# A helical minibinder against a Plastoroseomonas hellenica response regulator

Target, a response regulator from Plastoroseomonas hellenica (possibly a single domain of it): MDKKAAVLVVEDEWPIAEMIAHILRRLGYEVLGEAPSVRVAMDMIDGGPDLALLDIQLGRETSYPVADELARRGIPFAFVTSYSRQDLPERFARCLLLSKPFGERALQGLLNELQQARLTGSAGA

Starting binder, 68 residues: MSSSEAERVIAKIIIVDALFRYQIRKYKRVLASGKKPADDVKEFIRLLTEGYEAKMRELEEELRRLLA

Predicted complex (target, then binder):
Amino acid sequence: MDKKAAVLVVEDEWPIAEMIAHILRRLGYEVLGEAPSVRVAMDMIDGGPDLALLDIQLGRETSYPVADELARRGIPFAFVTSYSRQDLPERFARCLLLSKPFGERALQGLLNELQQARLTGSAGA
Amino acid sequence: MSSSEAERVIAKIIIVDALFRYQIRKYKRVLASGKKPADDVKEFIRLLTEGYEAKMRELEEELRRLLA
């Protein structure tokens, strides 16, 4: 079965993580995993995701260390979060961000941008 | 024993349902507030419900197998 990409979902609110995973599967993506914490997300990065979707607030911690590691590995990612762009640290100012609540078309558009970045910009992204 | 595994699945069903109800109440309040585009909030609620229903079908099927 051909899949578009393997996606890591980092989200501590289970219903939202499952909603995103359900949409991903419907759109033809593989869900590599659903990580509710930085520790679990870091373990799953070793599984080789092609893309990642990150909420920022994970309980009492933020996903910023996960974003830093994804950037270090050159894995395209986007924030999917209630935070606004002005709340982001400067180093993430140019990252893709999708605000909750969102519709399926908006998530699909975000994924298309990430997939395009992965396929064309792996050396320069 | 299989009844212990079934009890684990029942507990997960209860937790999944409670977490879903919490999220729906949260986003219904967002809808009522008017602070976000209503169509986006309504679609988000619909998508949450679809994901929940898919997961509950999966868990209920697992429980049925364990109790068969």

The site combined a helical surface of the target, including Trp14, Pro15, Ile16, Glu18, Met19, Ile23 and Arg26, with the stretch from Lys100 to Glu104, which is mostly loop. The binder's first helix lay against target Trp14, Pro15, Ile16 and Pro101 and made a hydrogen bond to Glu13. Its second helix ran across Met19 and the loop.

All structures and binding effects described here were computed, and none was measured. Each trial made one swap in the working design, meaning the best design up to that point, and was compared with it.

## The first helix and the amino terminus

Trial 1 made the swap I14V in the binder's first helix, where Ile14 had no lasting contact with the target. Predicted binding was essentially unchanged, and the swap was not kept. Valine also stayed clear of the target, so the missing methyl group probably mattered little to the interface.

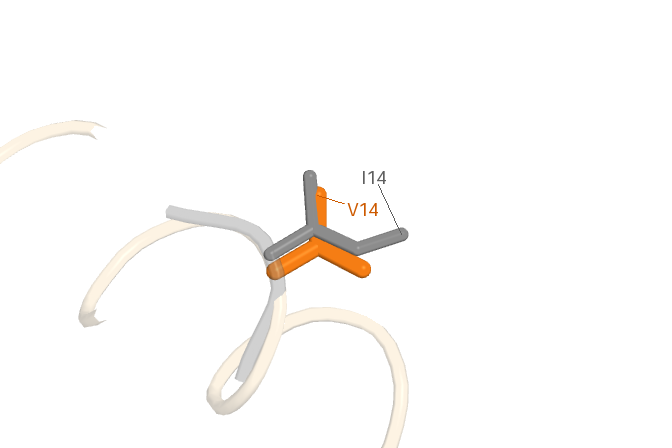
I14V, with no target residue near enough to draw; close-ups show the old side chain in gray, the new one in orange and target residues in blue. Only one of the repeated predictions is pictured each time, with dashes for its possible hydrogen bonds; only those that persist from model to model count as bonds in the text.

Trial 2, S2N, changed a serine near the binder's amino terminus that did not engage the target. The swap was computed to be neutral and was left behind. Asparagine, another small polar residue, found no partner either.

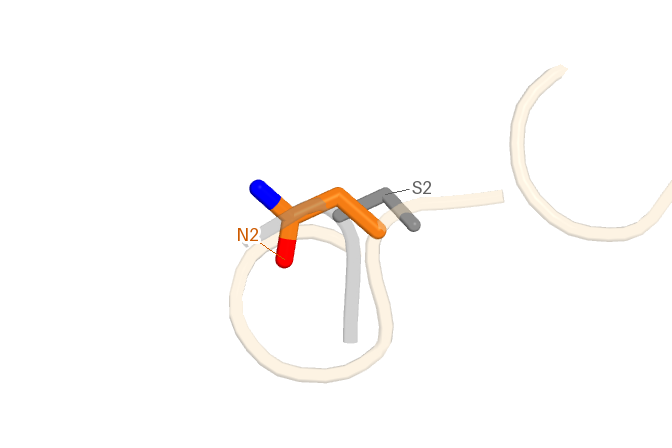
S2N, with no target residue within drawing distance.

In trial 3, L19G removed a first-helix side chain that rested on target Pro15. This was predicted to be harmless, though no improvement, and Leu19 stayed. Glycine only grazed Trp14 and Pro15, while binder Leu48 lost Pro15 and Lys55 lost Trp14. However, binder Phe20 picked up target Pro15 and Glu18, and Phe44 reached Ile16. These neighbors may have made up for the lost leucine.

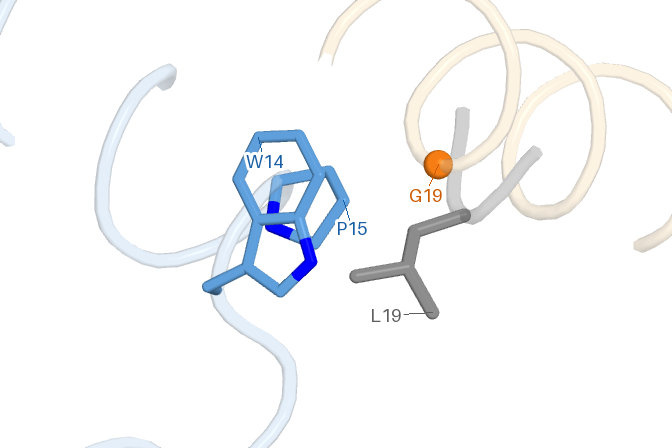
L19G beside target Trp14 and Pro15.

## The second helix opposite Pro15 and Met19

Trial 4 tested G51K, at a second-helix glycine that just brushed target Glu18 and His22. The swap was predicted to destabilize the complex and was dropped. Lysine lay against target Pro15, Glu18 and Met19 but formed no salt bridge with the glutamate. The binder gained contacts around target Ser99 and Pro101, while its Gln23 came away from Pro15 and Ile16 and its Glu43 from Gly103. A long side chain here probably took up room that the helix needed to sit closely.

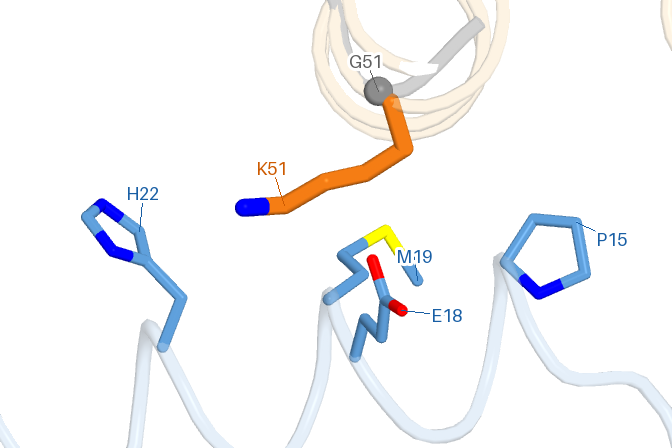
G51K with target Pro15, Glu18, Met19 and His22, the old binder overlaid on the new pose.

Trial 5, L48E, replaced a binder leucine nestled against target Pro15, Ile16 and Met19. Predicted binding was far weaker, so Leu48 remained. The glutamate kept only Ile16 and sat near the like charge of target Glu13. The whole binder shifted toward new contacts at Ser99 and Pro101, losing the hydrogen bond from its Gln23 to Glu13 and the contacts of Val16 and Leu19. The likely cause was the loss of a well-fitted nonpolar side chain, compounded by charge repulsion.

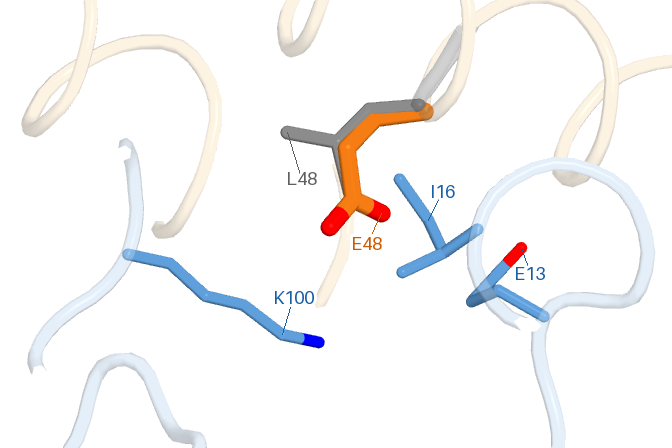
L48E with target Glu13, Ile16 and Lys100, the old binder overlaid on the new pose.

Trial 6 tried L48F at the same leucine, between target Pro15, Ile16 and Met19. It was computed to be strongly unfavorable and was discarded. Phenylalanine touched Pro15 and Ile16 but not Met19. Although binder Val30 gained Pro101, Gln23 lost Pro15 and Ile16, and Leu47 lost Gly103. Being hydrophobic was apparently not enough, since the broad, flat ring seemed to fit this spot less well than a branched leucine.

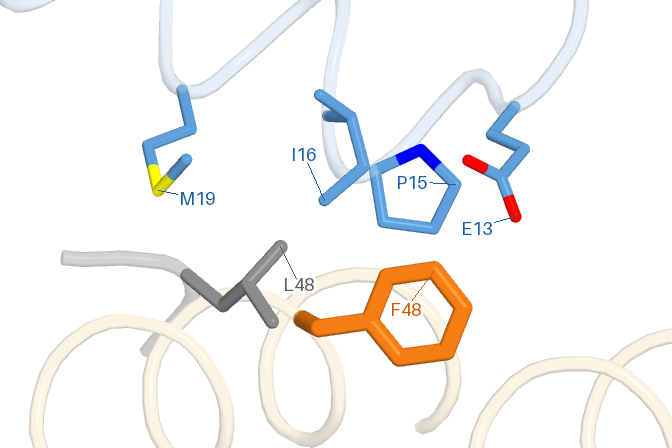
L48F among target Glu13, Pro15, Ile16 and Met19.

## The first helix, from its tip to the Pro101 loop

Trial 7 introduced Y27W, where the binder's tyrosine lay on target Pro101. The swap was predicted to stabilize the complex, and this variant became the working design. Tryptophan kept Pro101 and also reached Lys100. Elsewhere, binder Ala54 met target His22, Val41 eased off Pro101, and Glu43 moved away from the like charge of Glu104. Aromatic rings pair well with proline and with the aliphatic part of lysine, so the larger indole plausibly helped by covering both.

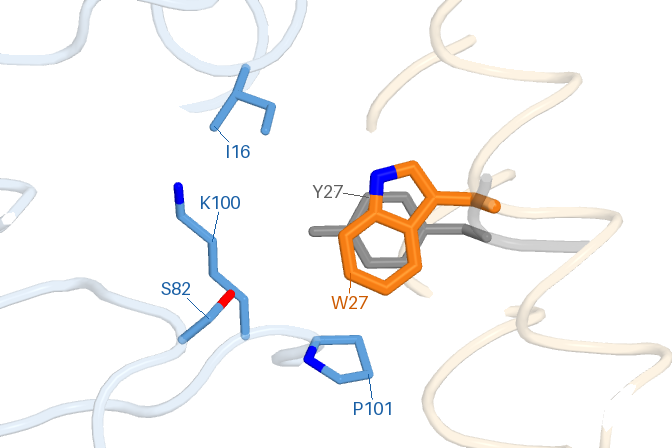
Y27W with target Ile16, Ser82, Lys100 and Pro101.

In trial 8, M1S changed the binder's first residue, which had no steady contact with the target. The variant was level with the working design by the score and was not adopted. Serine made no contact either, consistent with a terminus that lay outside the interface.

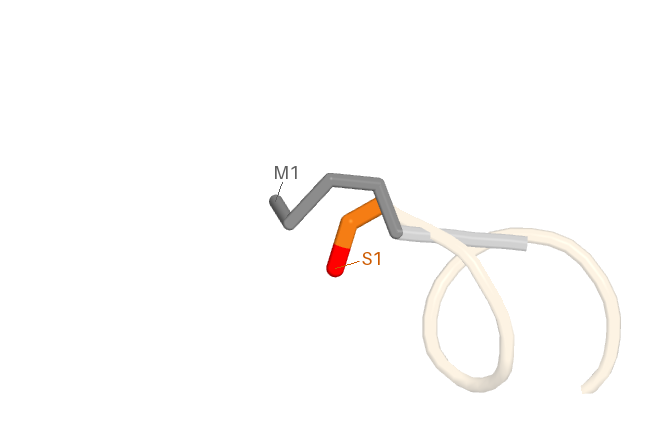
M1S, with no target residue close enough to appear.

Trial 9 made the swap Q23R. Binder Gln23 had formed a hydrogen bond to target Glu13 while lying against Pro15 and Ile16. The change was predicted to be harmful, and glutamine was retained. Arginine formed a salt bridge with Glu13 and still touched Pro15, but it lost Ile16, and binder Lys26 lost its own salt bridge to Glu13. The new ion pair may therefore have only replaced an existing one, at the cost of glutamine's closer fit.

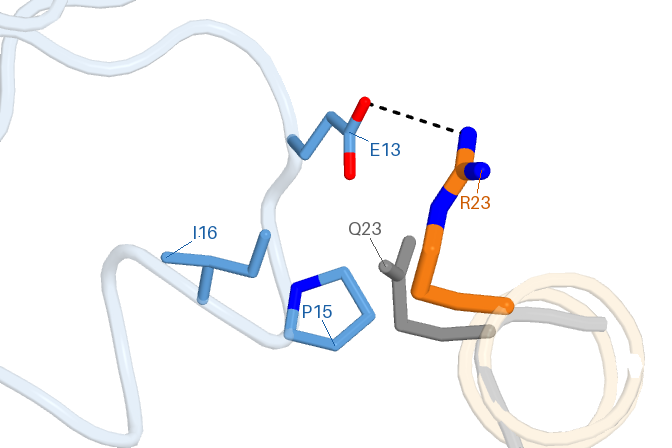
Q23R next to target Glu13, Pro15 and Ile16.

## The second helix between Met19 and the loop

Trial 10, L47F, altered a binder leucine that spanned target Met19, Ile23, Gly103 and Glu104. The result was far inferior by the score and was set aside. Phenylalanine touched the same residues, and the binder even gained contacts through Phe20 and Asp40, so the contacts did not explain the drop. One possibility is that a rigid ring fitted poorly between the target's helix and loop.

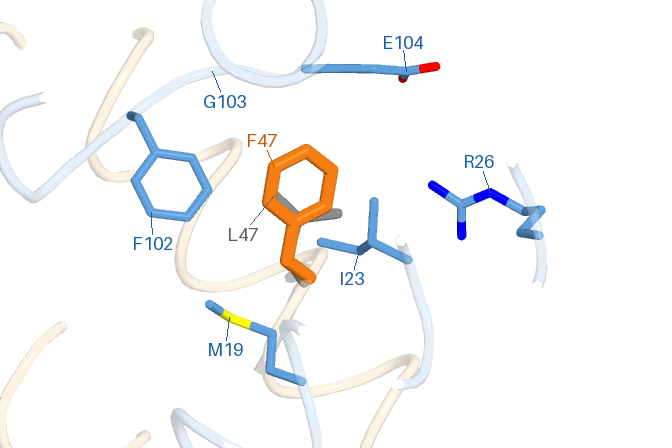
L47F with target Met19, Ile23, Arg26, Phe102, Gly103 and Glu104.

Trial 11 tested V41R at a binder valine that now only skimmed target Pro101. Predicted binding was much weaker, and Val41 stayed. Arginine made fuller contact with Pro101 but found no charged partner on the target. Binder Phe20 gained Trp14 and Pro15, and Lys55 lost Glu18. These changes hardly accounted for so large a loss, though a bulky charged group may have been costly beside the nonpolar proline.

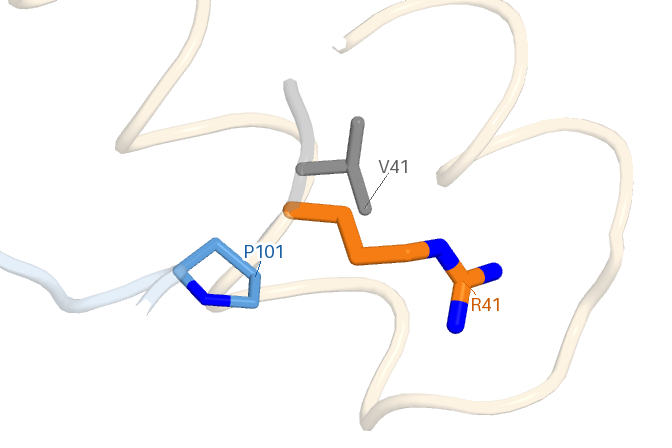
V41R beside target Pro101.

Trial 12 returned to binder Leu47, and its contacts with target Met19, Ile23, Gly103 and Glu104, with L47M. This swap was predicted to be harmless, but it offered no gain and was not carried forward. Methionine held all of leucine's partners and added Phe102. Together with trial 10, this suggested that the position accepted a flexible aliphatic chain much more readily than an aromatic ring.

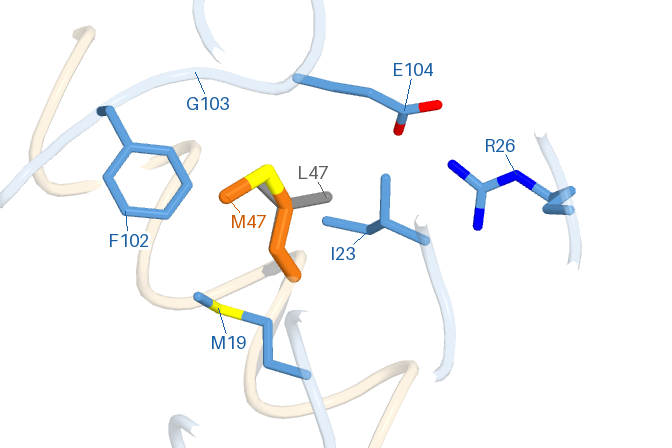
L47M with target Met19, Ile23, Arg26, Phe102, Gly103 and Glu104.

In trial 13, F44W replaced a binder phenylalanine seated against target Met19, Lys100, Pro101 and Phe102. The swap was computed to be unfavorable, so Phe44 remained. Tryptophan kept those partners and added Ile16, but binder Trp27 lost Lys100 and Leu47 lost Glu104. The larger ring probably gained its extra reach by crowding neighbors that were already well placed.

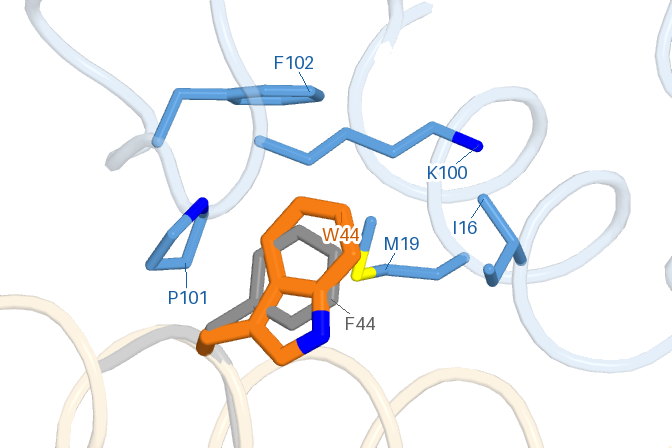
F44W among target Ile16, Met19, Lys100, Pro101 and Phe102.

## Around Arg26, the binder's loop and Trp14

Trial 14, E50G, removed a binder glutamate that formed a salt bridge with target Arg26 but also lay near the like charge of Glu104. Predicted binding hardly moved, and the working design kept Glu50. Glycine made only glancing contact with His22. Binder Glu43 lost its hydrogen bond to the Glu104 backbone and Lys55 lost Glu18, while Phe20 gained Trp14 and Pro15. The salt bridge seemed to bring little net benefit, perhaps because the nearby repulsion offset it.

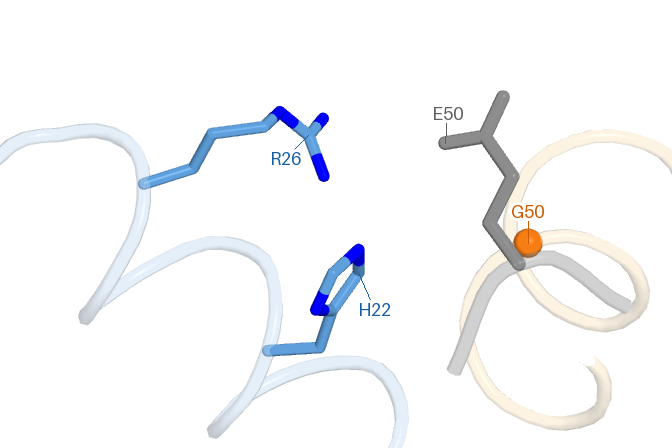
E50G near target His22 and Arg26.

Trial 15 made the swap P37D in the loop between the binder's helices, where proline had no regular contact with the target. It was computed to make no real difference and was not kept. Aspartate likewise stayed off the target, and the loop apparently tolerated both the charge and the added flexibility.

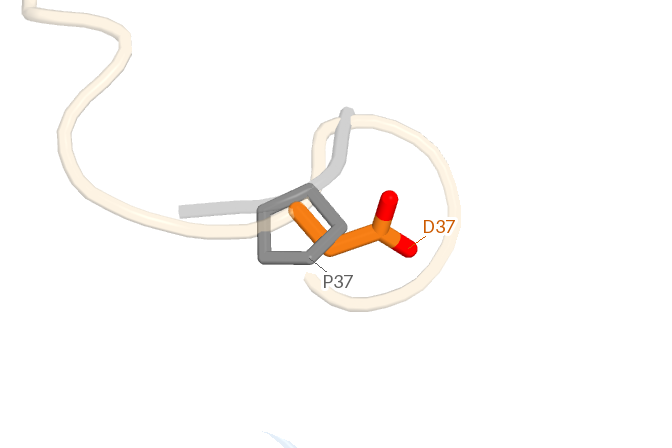
P37D, with no target residue in drawing range.

Trial 16 tried E50Y on the binder glutamate that paired with target Arg26 and neighbored Glu104. The swap was predicted to destabilize the complex and was rejected. Tyrosine found no steady partner, and binder Glu43 and Lys55 lost the same contacts as in trial 14. Since glycine had also given up the salt bridge, that loss alone could not explain the result. The difference may have come from an unused bulky ring, or from the absence of the Phe20 contacts that accompanied glycine.

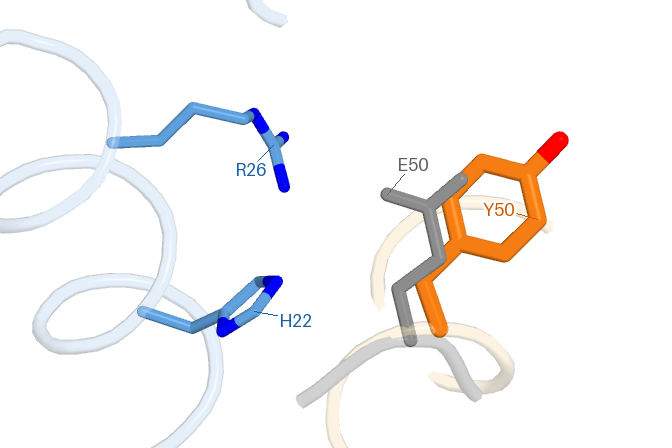
E50Y near target His22 and Arg26.

In trial 17, L48S revisited the binder leucine that contacted target Pro15, Ile16 and Met19. It was predicted to be very harmful, and leucine stayed. Serine scarcely reached Pro15 and Met19 and lost Ile16, probably leaving the nonpolar patch poorly covered. With charged, aromatic and small polar replacements all faring much worse, the position appeared to need both leucine's hydrophobicity and its shape.

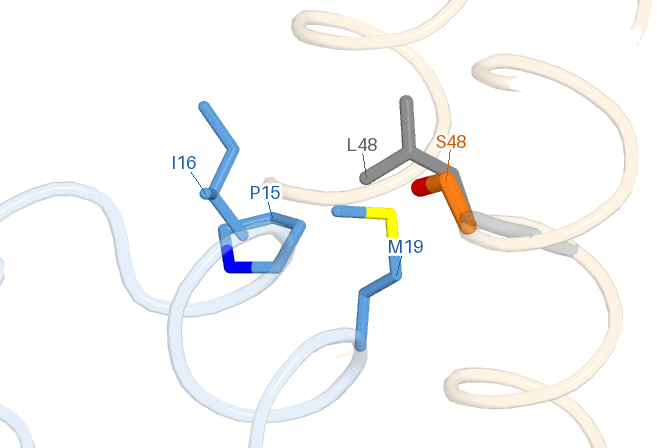
L48S with target Pro15, Ile16 and Met19.

Trial 18 tested V16L, at a first-helix valine that touched target Trp14. Predicted binding was stronger, and the swap entered the working design. Leucine reached Pro15 as well as Trp14, and binder Lys12, Ile15 and Leu19 all came into contact with Trp14. Binder Lys55 let go of that ring, and Glu50 moved away from Glu104. The longer side chain probably helped the first helix settle around the tryptophan, and leucine's greater preference for helices may also have contributed.

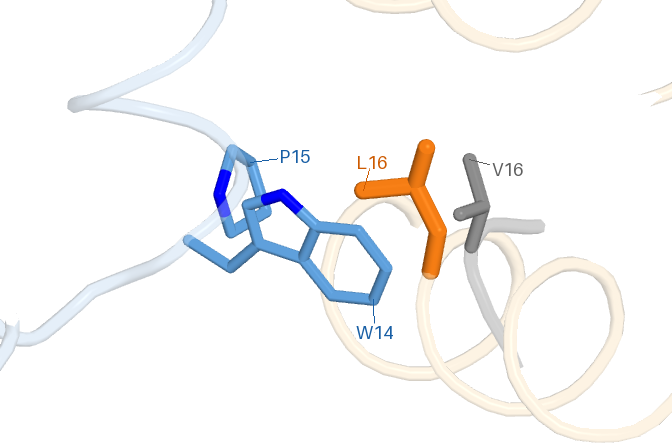
V16L against target Trp14 and Pro15.

## The whole interface

The best design carried Y27W+V16L. It was far superior to the starting binder by the score, and its interface was predicted with confidence.

Final binder: MSSSEAERVIAKIIILDALFRYQIRKWKRVLASGKKPADDVKEFIRLLTEGYEAKMRELEEELRRLLA

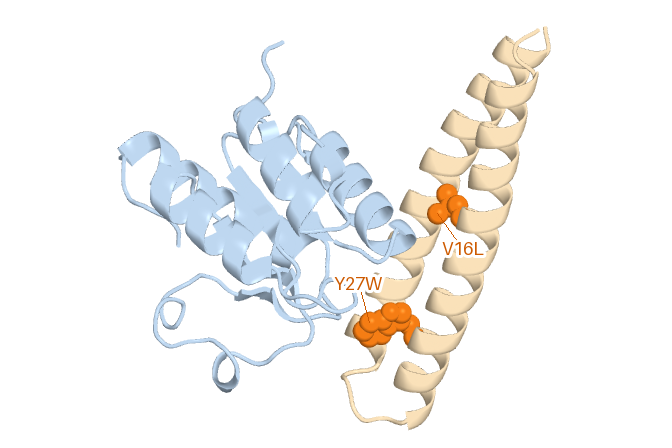
The final complex, with the target in pale blue, the binder in pale orange and the side chains that differ from the start as orange spheres.

The predictions favored a closely fitted nonpolar center on the binder's second helix. That meant leucine at 48 against target Pro15, Ile16 and Met19, leucine or methionine at 47 between Met19, Ile23 and Gly103, and phenylalanine at 44 against Met19 and the loop. On the first helix, they favored modestly larger side chains at either end of the site: tryptophan at 27 over target Lys100 and Pro101, and leucine at 16 against Trp14 and Pro15. Between these, glutamine at 23 was preferred to arginine as a partner for target Glu13.

The predictions argued against bulkier rings at binder positions 44, 47, 48 and 50, against glutamate or serine at 48, and against long basic side chains in place of Val41 or Gly51. Binder positions 1, 2, 14 and 37 tolerated the swaps tried, and the side chains of Leu19 and Glu50 could each be removed with little computed effect. Overall, the models favored preserving the fit at the center and extending nonpolar coverage at Trp14 and Pro101, while an extra contact or salt bridge alone was a poor guide to predicted binding.